The target is 3-hydroxyacyl-ACP dehydratase from a Bacteroidota bacterium.

Target sequence: MKRISNPKINNEKMLIKGFYKIQKIRSHDSRISASIRLNPDHEVYKGHFPGQPVVPGVIQLQIVKEILEESLGQELHMGKVSSAKYLKIITPEKSGKLQITIDYQKTDEDAYKVNAIIGSGETIFTKVKMILK

Starting nanobody, numbered sequentially along the chain: QVQLQESGGGLVQPGGSLRLSCAASGSSFTVLIMGWYRQVPGKERELVATIDKFGSTKFADSARGRFTISRGNAKNTVYLQMNNLKPEDTAVYYCWSLTLSRALYNTWGQGTQVTVSS

Predicted complex (target, then binder):
């Protein structure tokens, strides 16, 4: 049985192409662990913010969605964001490697309740609770 | 192919108020962040305020307490309410957005002049 990553599917699922790359992704039961690397030279940082690159909060939510889509092989849409706690600023120069943990459960309404943590080592940058459909 | 259109600039006396509006238009896009930058001739463009699609805001120190930013989600419109204006607020104000379509783009408006006469 061949295990081939389809580059076209990966490009479409990573709508923020060039912003980050998934280095590793593992799925066990309803938990996904992923490591990503940010691109510190992305054009977004010229506008957010000039002289002080910061990963936008909404992009962090989009990355969580894209990682879950990659793991499930399923296209999802962002629904309600129940909680987004941005505990520390993520800068691509200092925090270029991130670890993302996603715990999810399918609901009765054909949606996913998602709890995600974005961190690096012992540092936690962001905690998110949201619905993806 | 997103376009931003600013309005609401003009001439005002010190201590006065202005409200800037910016509308995003185009096809097949999502606006993730909208905001305002300003530029005085001969200086770099500087942040004034931003608001994301979930309502989280950020302000430059010079604007905090005097300016407010709000977003009309249904129309992809952002408003900047500027109160207690000072001569140093004189600048061209540019609407800015971070927009997701097939890729992630910074999009800028054409600018609207705000002049606070001394």
């Amino acid at each position: 049985m061949k295990r081939i990553s389809n580059p076209k599917i990966n490009n479409e699922k990573m709508l923020i192409k060039g912003f980050y790359k998934i280095q590793k992704i593992r799925s066990h039961d309803s938990r996904i662990s992923a490591s990503i690397r940010l691109n510190p030279d992305h054009e977004v940082y010229k506008g957010h913010f000039p002289g002080q690159p910061v990963v936008p909060g909404v992009i962090q939510l989009q990355i969580v969605k894209e990682i879950l889509e990659e793991s499930l092989g399923q296209e999802l849409h962002m629904g309600k964001v129940s909680s987004a706690k941005y505990l520390k600023i993520i800068t691509p120069e200092k925090s270029g490697k991130l670890q993302i943990t996603i715990d999810y459960q399918k609901t009765d309404e054909d949606a996913y309740k998602v709890n995600a943590i974005i961190g690096s080592g012992e540092t936690i940058f962001t905690k998110v609770k949201m619905i993806l459909k | 192919q997103v376009q931003l259109q600013e309005s609401g600039g003009g001439l005002v006396q010190p201590g006065g108020s202005l409200r800037l509006s910016c509308a995003a238009s185009g096809s097949s896009f999502t606006v993730l962040i909208m905001g305002w930058y300003r530029q005085v001739p001969g200086k770099e463009r500087e942040l004034v305020a931003t608001i994301d699609k979930f309502g989280s805001t950020k302000f430059a120190d010079s604007a905090r307490g005097r300016f407010t930013i709000s977003r009309g989600n249904a129309k992809n419109t952002v408003y900047l309410q500027m109160n207690n204006l000072k001569p140093e607020d004189t600048a061209v104000y540019y609407c800015w957005s971070l927009t997701l379509s097939r890729a992630l783009y910074n999009t800028w408006g054409q600018g609207t002049q705000v002049t606070v006469s001394s």

All structures and binding outcomes here are computed predictions, and none comes from an experiment.

Problem: The starting nanobody is the reference until a variant outranks it. Its K58 lies against target F49, W96 against target G47 and H48, and R102 has no steady partner. What do K58R, W96F and R102I do?

Solution: The variant ranks far lower. R58 still meets target F49, but F96 and I102 make no lasting contact. The smaller ring at 96 is the likeliest cause, though it is not tested alone.

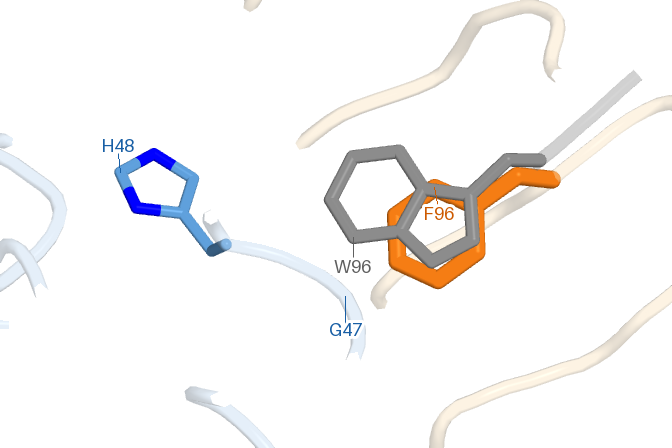
W96F beside target G47 and H48, with the old side chain gray, the new one orange and target residues blue. In every panel, a dashed line is a polar contact in that particular model; only those that persist from model to model count as bonds in the text.

Problem: S28, in CDR1, has no steady target contact. Does S28T matter?

Solution: The ranking is essentially unchanged. T28 also stays clear, so its extra methyl group presumably has nothing to engage.

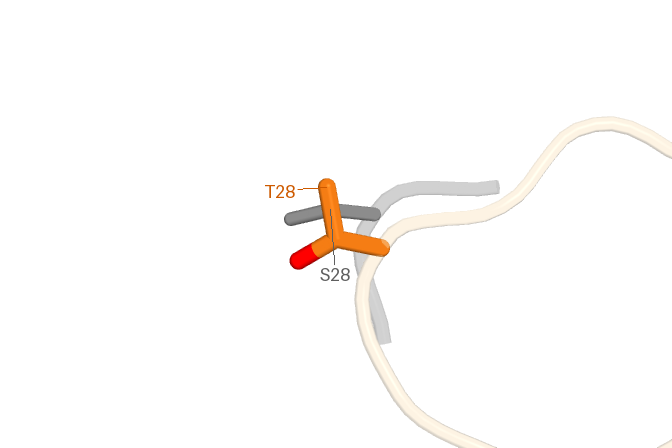
S28T, with no target residue near enough to draw.

Problem: D52 grazes target V58, W96 covers target G47 and H48, and L98 meets target V44. How does a variant with D52Y, W96A and L98S fare?

Solution: It is far less likely to bind, by the model, and cannot be placed reliably. Removing hydrophobic bulk from CDR3 may be responsible, as may crowding by the tyrosine.

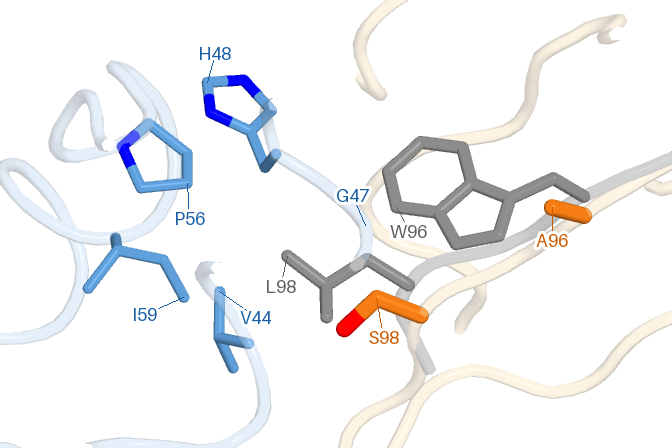
L98S and W96A, overlaid on the reference pose near target V44, G47 and H48.

Problem: F54, in CDR2, sits among target V58, L61, M78 and V81. What follows from F54R?

Solution: The swap is predicted to diminish binding. R54 keeps only target V81, although binder N106 gains target V44. A charged group probably suits this greasy patch poorly.

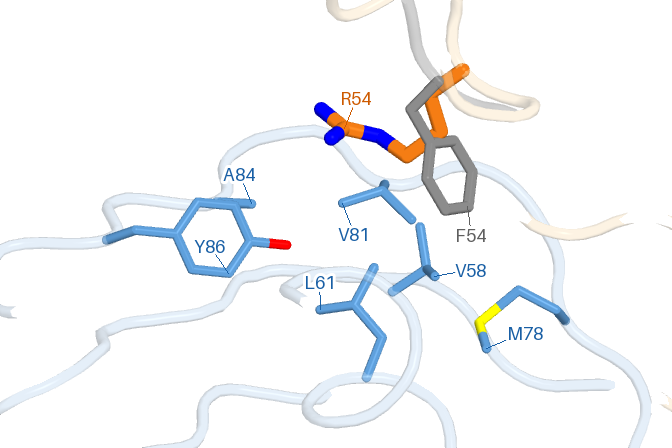
F54R with target V58, L61, M78 and V81.

Problem: V31, in CDR1, makes no lasting contact with the target. What about V31A?

Solution: This variant ranks higher and becomes the reference. A31 has no steady partner either, so its contacts do not explain the gain.

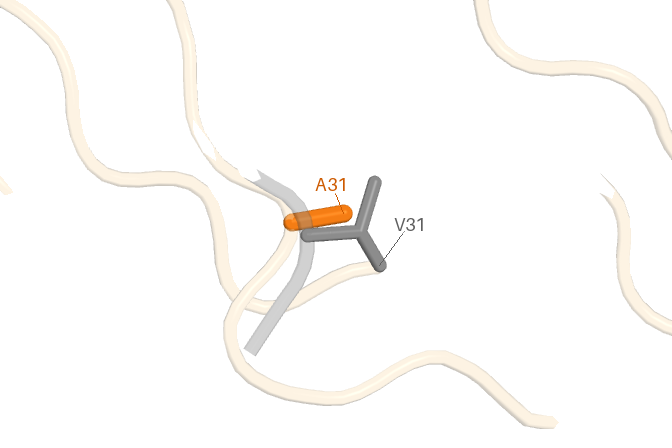
V31A, with no target residue within drawing range.

Problem: L98 now touches target V44, P56 and I59, while L104 nestles among target I16, F19, H42, V44 and I59. What happens with L98Y and L104V?

Solution: Predicted binding falls sharply, and no dependable pose emerges. Tyrosine may be too large for one site, or valine too short for the other.

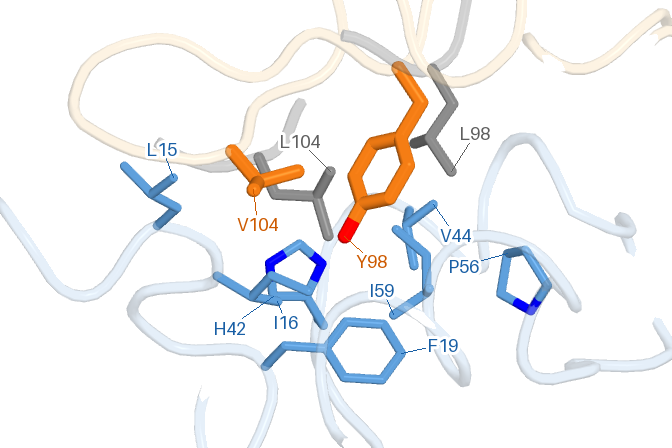
L98Y and L104V among target I16, F19, V44, P56 and I59.

Problem: K53 leans on target V58, F54 on the target patch around M78, and L98 on target V44, P56 and I59. Where do K53Y, F54G and L98A leave the design?

Solution: It ranks far lower, with its placement uncertain. Trimming both 54 and 98 plausibly removes too much nonpolar surface, but the effects cannot be separated.

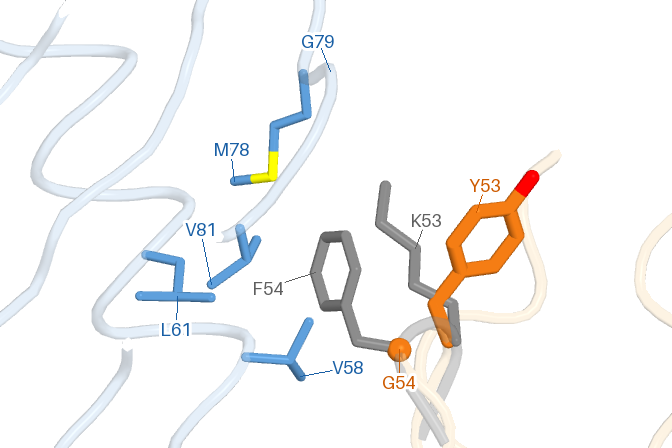
F54G and K53Y, overlaid on the reference pose near target V58, L61, M78 and V81.

Problem: I33 rests on target P56 and V58. What is the effect of I33G?

Solution: Predicted binding is about level, so the reference stays. G33 makes no steady contact, and W96 loses target G47. New contacts may compensate: Y37 reaches target F49, D52 meets target V58, and N106 hydrogen-bonds to the backbone of target V44.

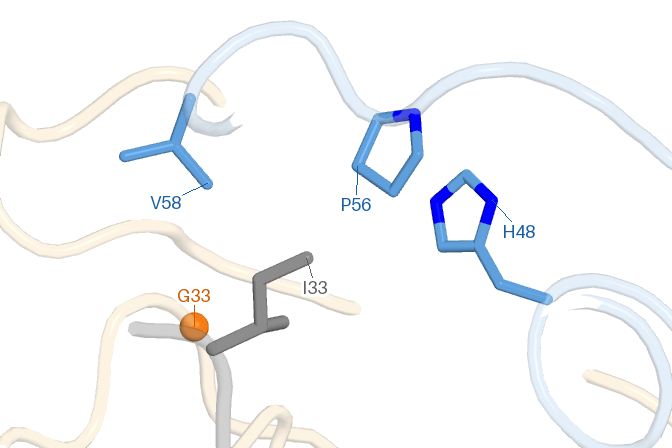
I33G near target H48, P56 and V58.

Problem: F54 contacts target V58, L61, M78 and V81, whereas L100 has no steady partner. How do F54V and L100A compare?

Solution: They rank about the same and are not kept. V54 retains target V81, A100 brushes target L15, and D52 takes over from L32 against target V58. Since valine sheds the same contacts as arginine, charge seems the better explanation for the F54R result.

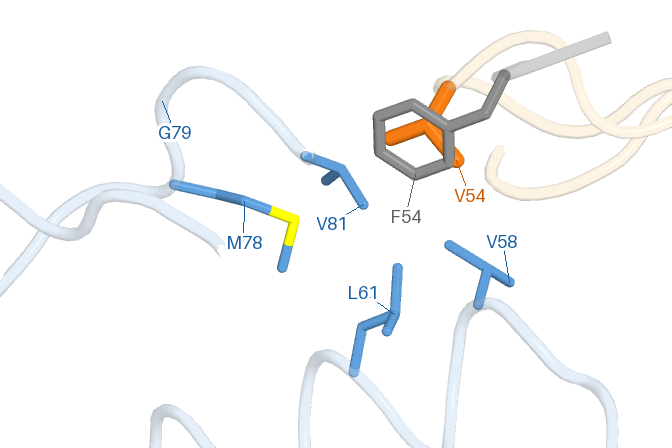
F54V with target V58, L61, M78 and V81.

Problem: R102 skims target K17, L104 fills the site around target F19 and I59, and Y105 lacks a steady contact. What comes of R102D, L104H and Y105M?

Solution: By the model, binding is much less likely, and there is no trustworthy pose. A polar histidine in the largely hydrophobic site of L104 is a reasonable suspect.

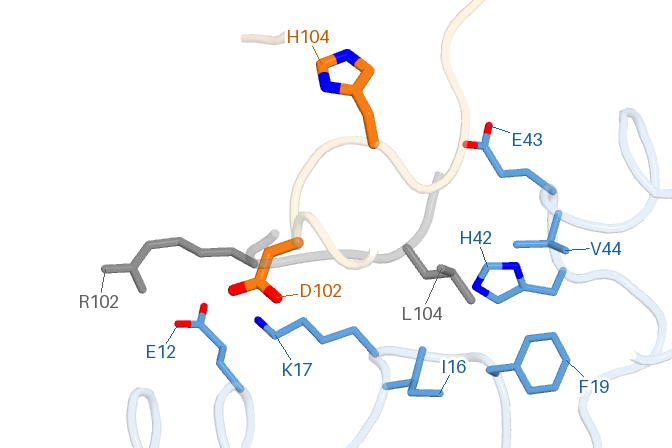
L104H and R102D, overlaid on the reference pose near target I16, K17, F19 and H42.

Problem: L98 adjoins target V44, P56 and I59, and R102 just reaches target K17. Do L98F and R102K change anything?

Solution: The variant ranks far lower and finds no convincing position. Lysine preserves the charge at 102, which points toward an aromatic ring fitting badly at 98.

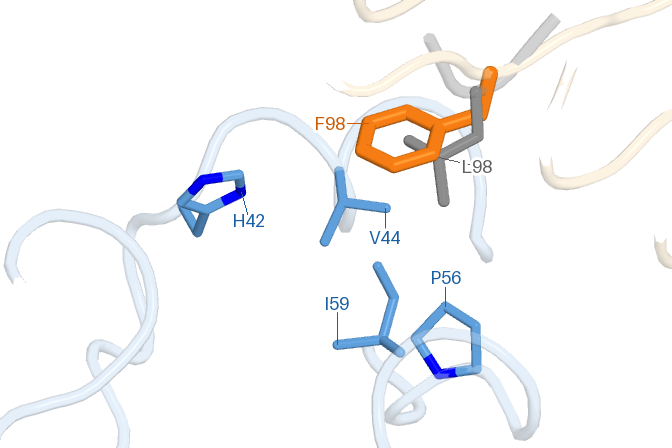
L98F beside target H42, V44, P56 and I59.

Problem: N106 hydrogen-bonds to the backbone of target E43, R102 grazes target K17, and Y105 has no regular partner. What do R102L, Y105Q and N106Y bring?

Solution: They are predicted to diminish binding greatly. Y106 lies against target E43 and K46 without the hydrogen bond, while L102 and Q105 stay clear. L100 gains target Q62, and L98 loses target P56. The new packing may be a poor substitute for the backbone bond.

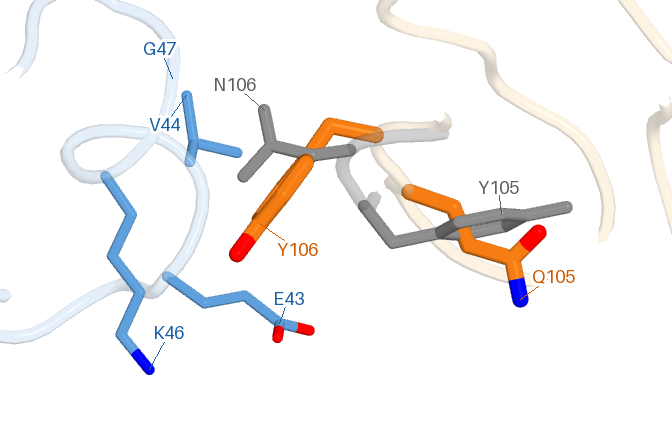
N106Y and Y105Q near target E43, V44, K46 and G47.

Problem: L32 presses on target V58, which D52 touches lightly. How do L32A and D52S fare?

Solution: The ranking drops steeply. A32 and S52 only brush target V58, and K53 loses it. L100 gains target I16 and Q62, and N106 gains target V44, but apparently these cannot offset the looser cover over target V58.

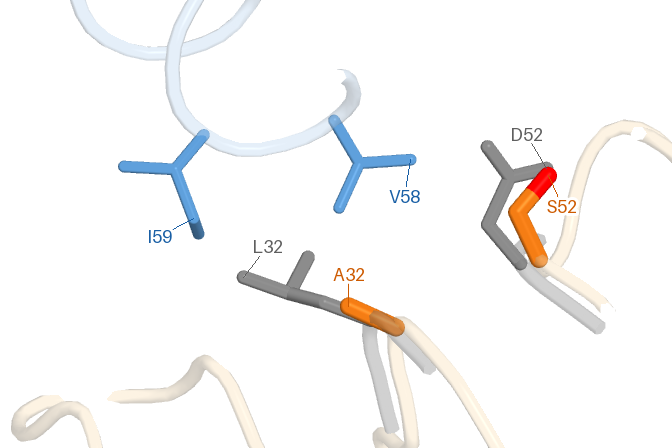
L32A and D52S beside target V58 and I59.

Problem: With L32 on target V58 and Y105 unengaged, what results from L32V and Y105F?

Solution: The variant is about as likely to bind, by the model, and is set aside. V32 holds target V58, suggesting that valine is large enough, and F105 grazes target V44. Elsewhere, L100 gains target Q62, N106 gains target V44, and A103 forms a backbone hydrogen bond with target L15, while L104 loses target H42.

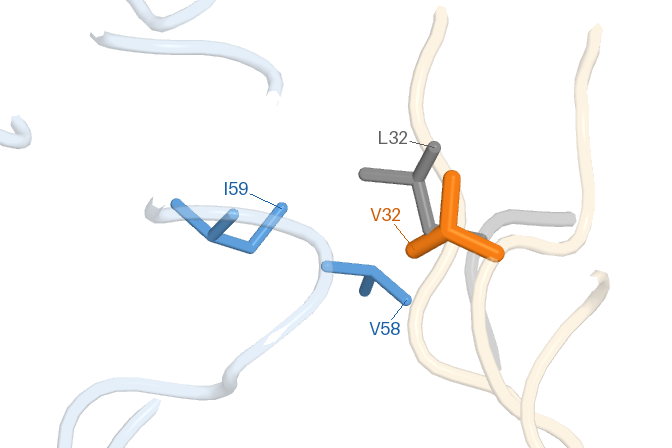
L32V beside target V58 and I59.

Problem: I33 meets target P56 and V58, and W96 meets target G47 and H48. What happens with I33Y and W96R?

Solution: This pair ranks far lower, with no reliable arrangement on the target. Tyrosine may crowd position 33, and flexible, charged arginine may be unable to replace tryptophan's broad face.

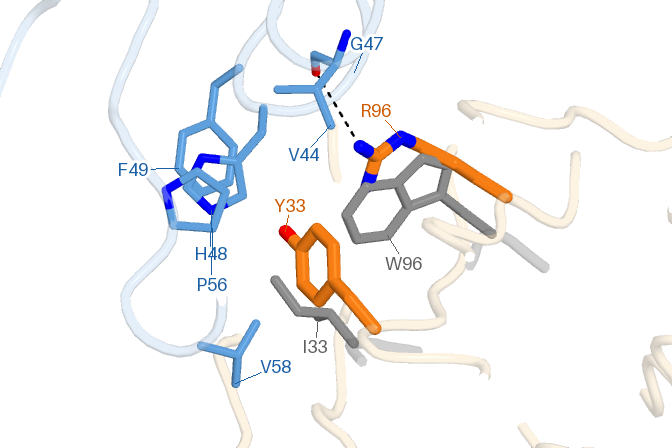
W96R and I33Y with target G47, H48, P56 and V58.

Problem: L98 contacts target V44, P56 and I59, and A103 lightly touches target K17. What do L98I and A103R do?

Solution: Together they are predicted to boost binding, and both enter the reference. I98 sits against target V44 and H48, and R103 forms a salt bridge with target E43. D52 also gains target V58, and N106 target V44. The reshaped aliphatic packing, the charge pair or both could be responsible.

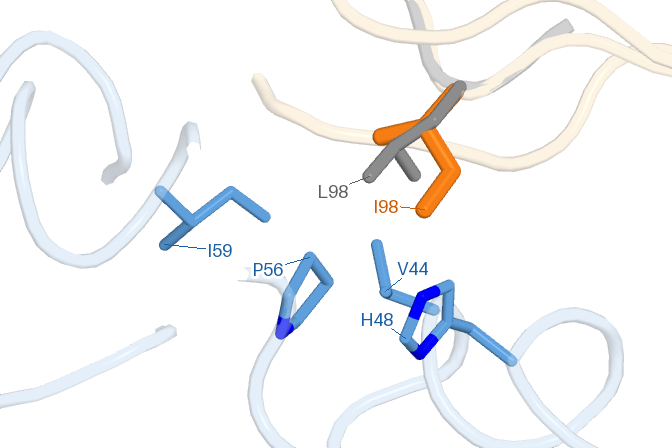
L98I among target V44, H48, P56 and I59.

Problem: L32 rests on target V58, R103 pairs with target E43, and Y105 now lies against that same glutamate. How do L32M, R103S and Y105F compare?

Solution: The variant ranks higher and becomes the reference. M32 spans target V58 and I59, while F105 has no steady contact. S103 nestles against target K17, hydrogen-bonding to its backbone and to target H42, and R102 bonds backbone to backbone with target K17. L100 trades target L15 for Q62, and L104 loses target H42. The hydrogen bonds and methionine's reach may together outweigh the lost salt bridge.

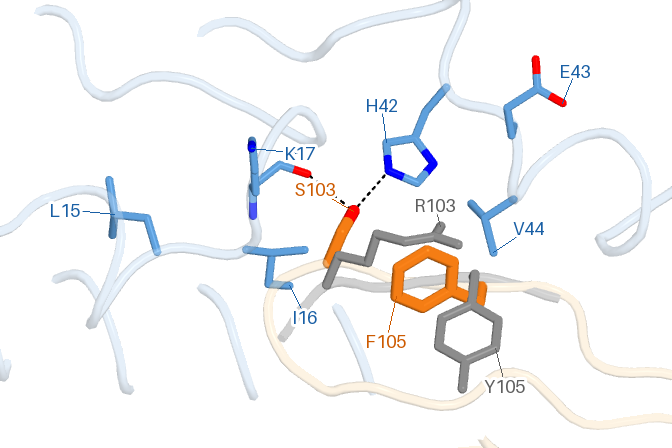
R103S and Y105F near target K17, H42 and E43.

Problem: L104 sits among target I16, F19, V44 and I59, and N106 hydrogen-bonds to the backbone of target E43 and V44. What follows from L104P and N106L?

Solution: Binding becomes far less likely, by the model. P104 touches only target H42, L106 shifts to target K46 and G47, and S103 loses its hydrogen bonds. Proline probably distorts the loop, and a leucine side chain cannot make asparagine's bonds.

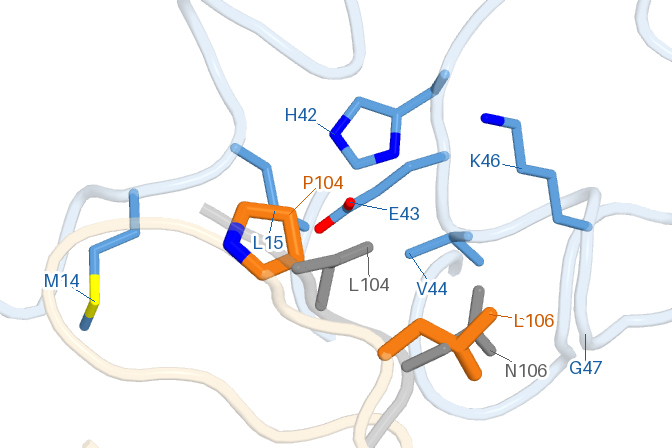
L104P and N106L with target H42, E43, V44, K46 and G47.

The best design carries V31A, L32M, L98I, A103S and Y105F, and ranks far higher than the start, with a confidently predicted interface.

Final sequence: QVQLQESGGGLVQPGGSLRLSCAASGSSFTAMIMGWYRQVPGKERELVATIDKFGSTKFADSARGRFTISRGNAKNTVYLQMNNLKPEDTAVYYCWSITLSRSLFNTWGQGTQVTVSS

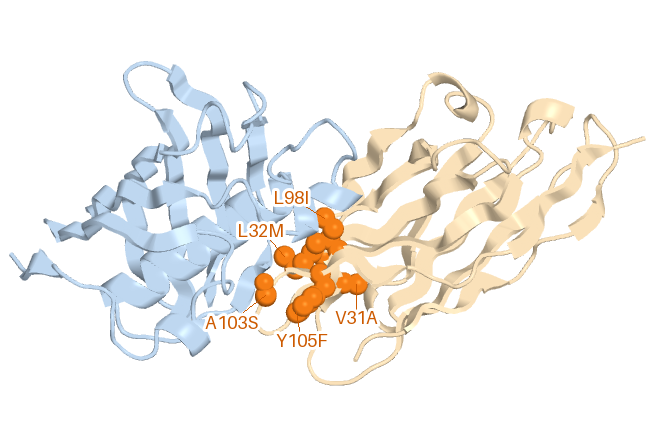
The final complex, with the target pale blue, the binder pale orange and side chains that differ from the start as orange spheres.

The predictions favor a hydrophobic core in CDR3: tryptophan at 96 against target G47 and H48, isoleucine or leucine at 98 against target V44, and leucine at 104 among target I16, F19, V44 and I59. Beside it they favor short polar side chains that bond to the target's backbone, with serine at 103 reaching K17 and asparagine at 106 reaching E43 and V44. Most of this evidence comes from combined swaps, so individual roles are inferred.

Around target V58, the preference is for a medium or long nonpolar residue at binder position 32 and a nonpolar one at 54. Alanine is favored over valine at 31, for reasons its contacts leave open. Framework residues Y37, L47 and K58 complete the modelled interface around target F49 and P50, though their importance is largely untested.

The predictions argue against arginine at 54, replacing W96, tiny or aromatic residues at 98, shorter or polar residues at 104, bulky replacements for N106, and shrinking 32 and 52 together.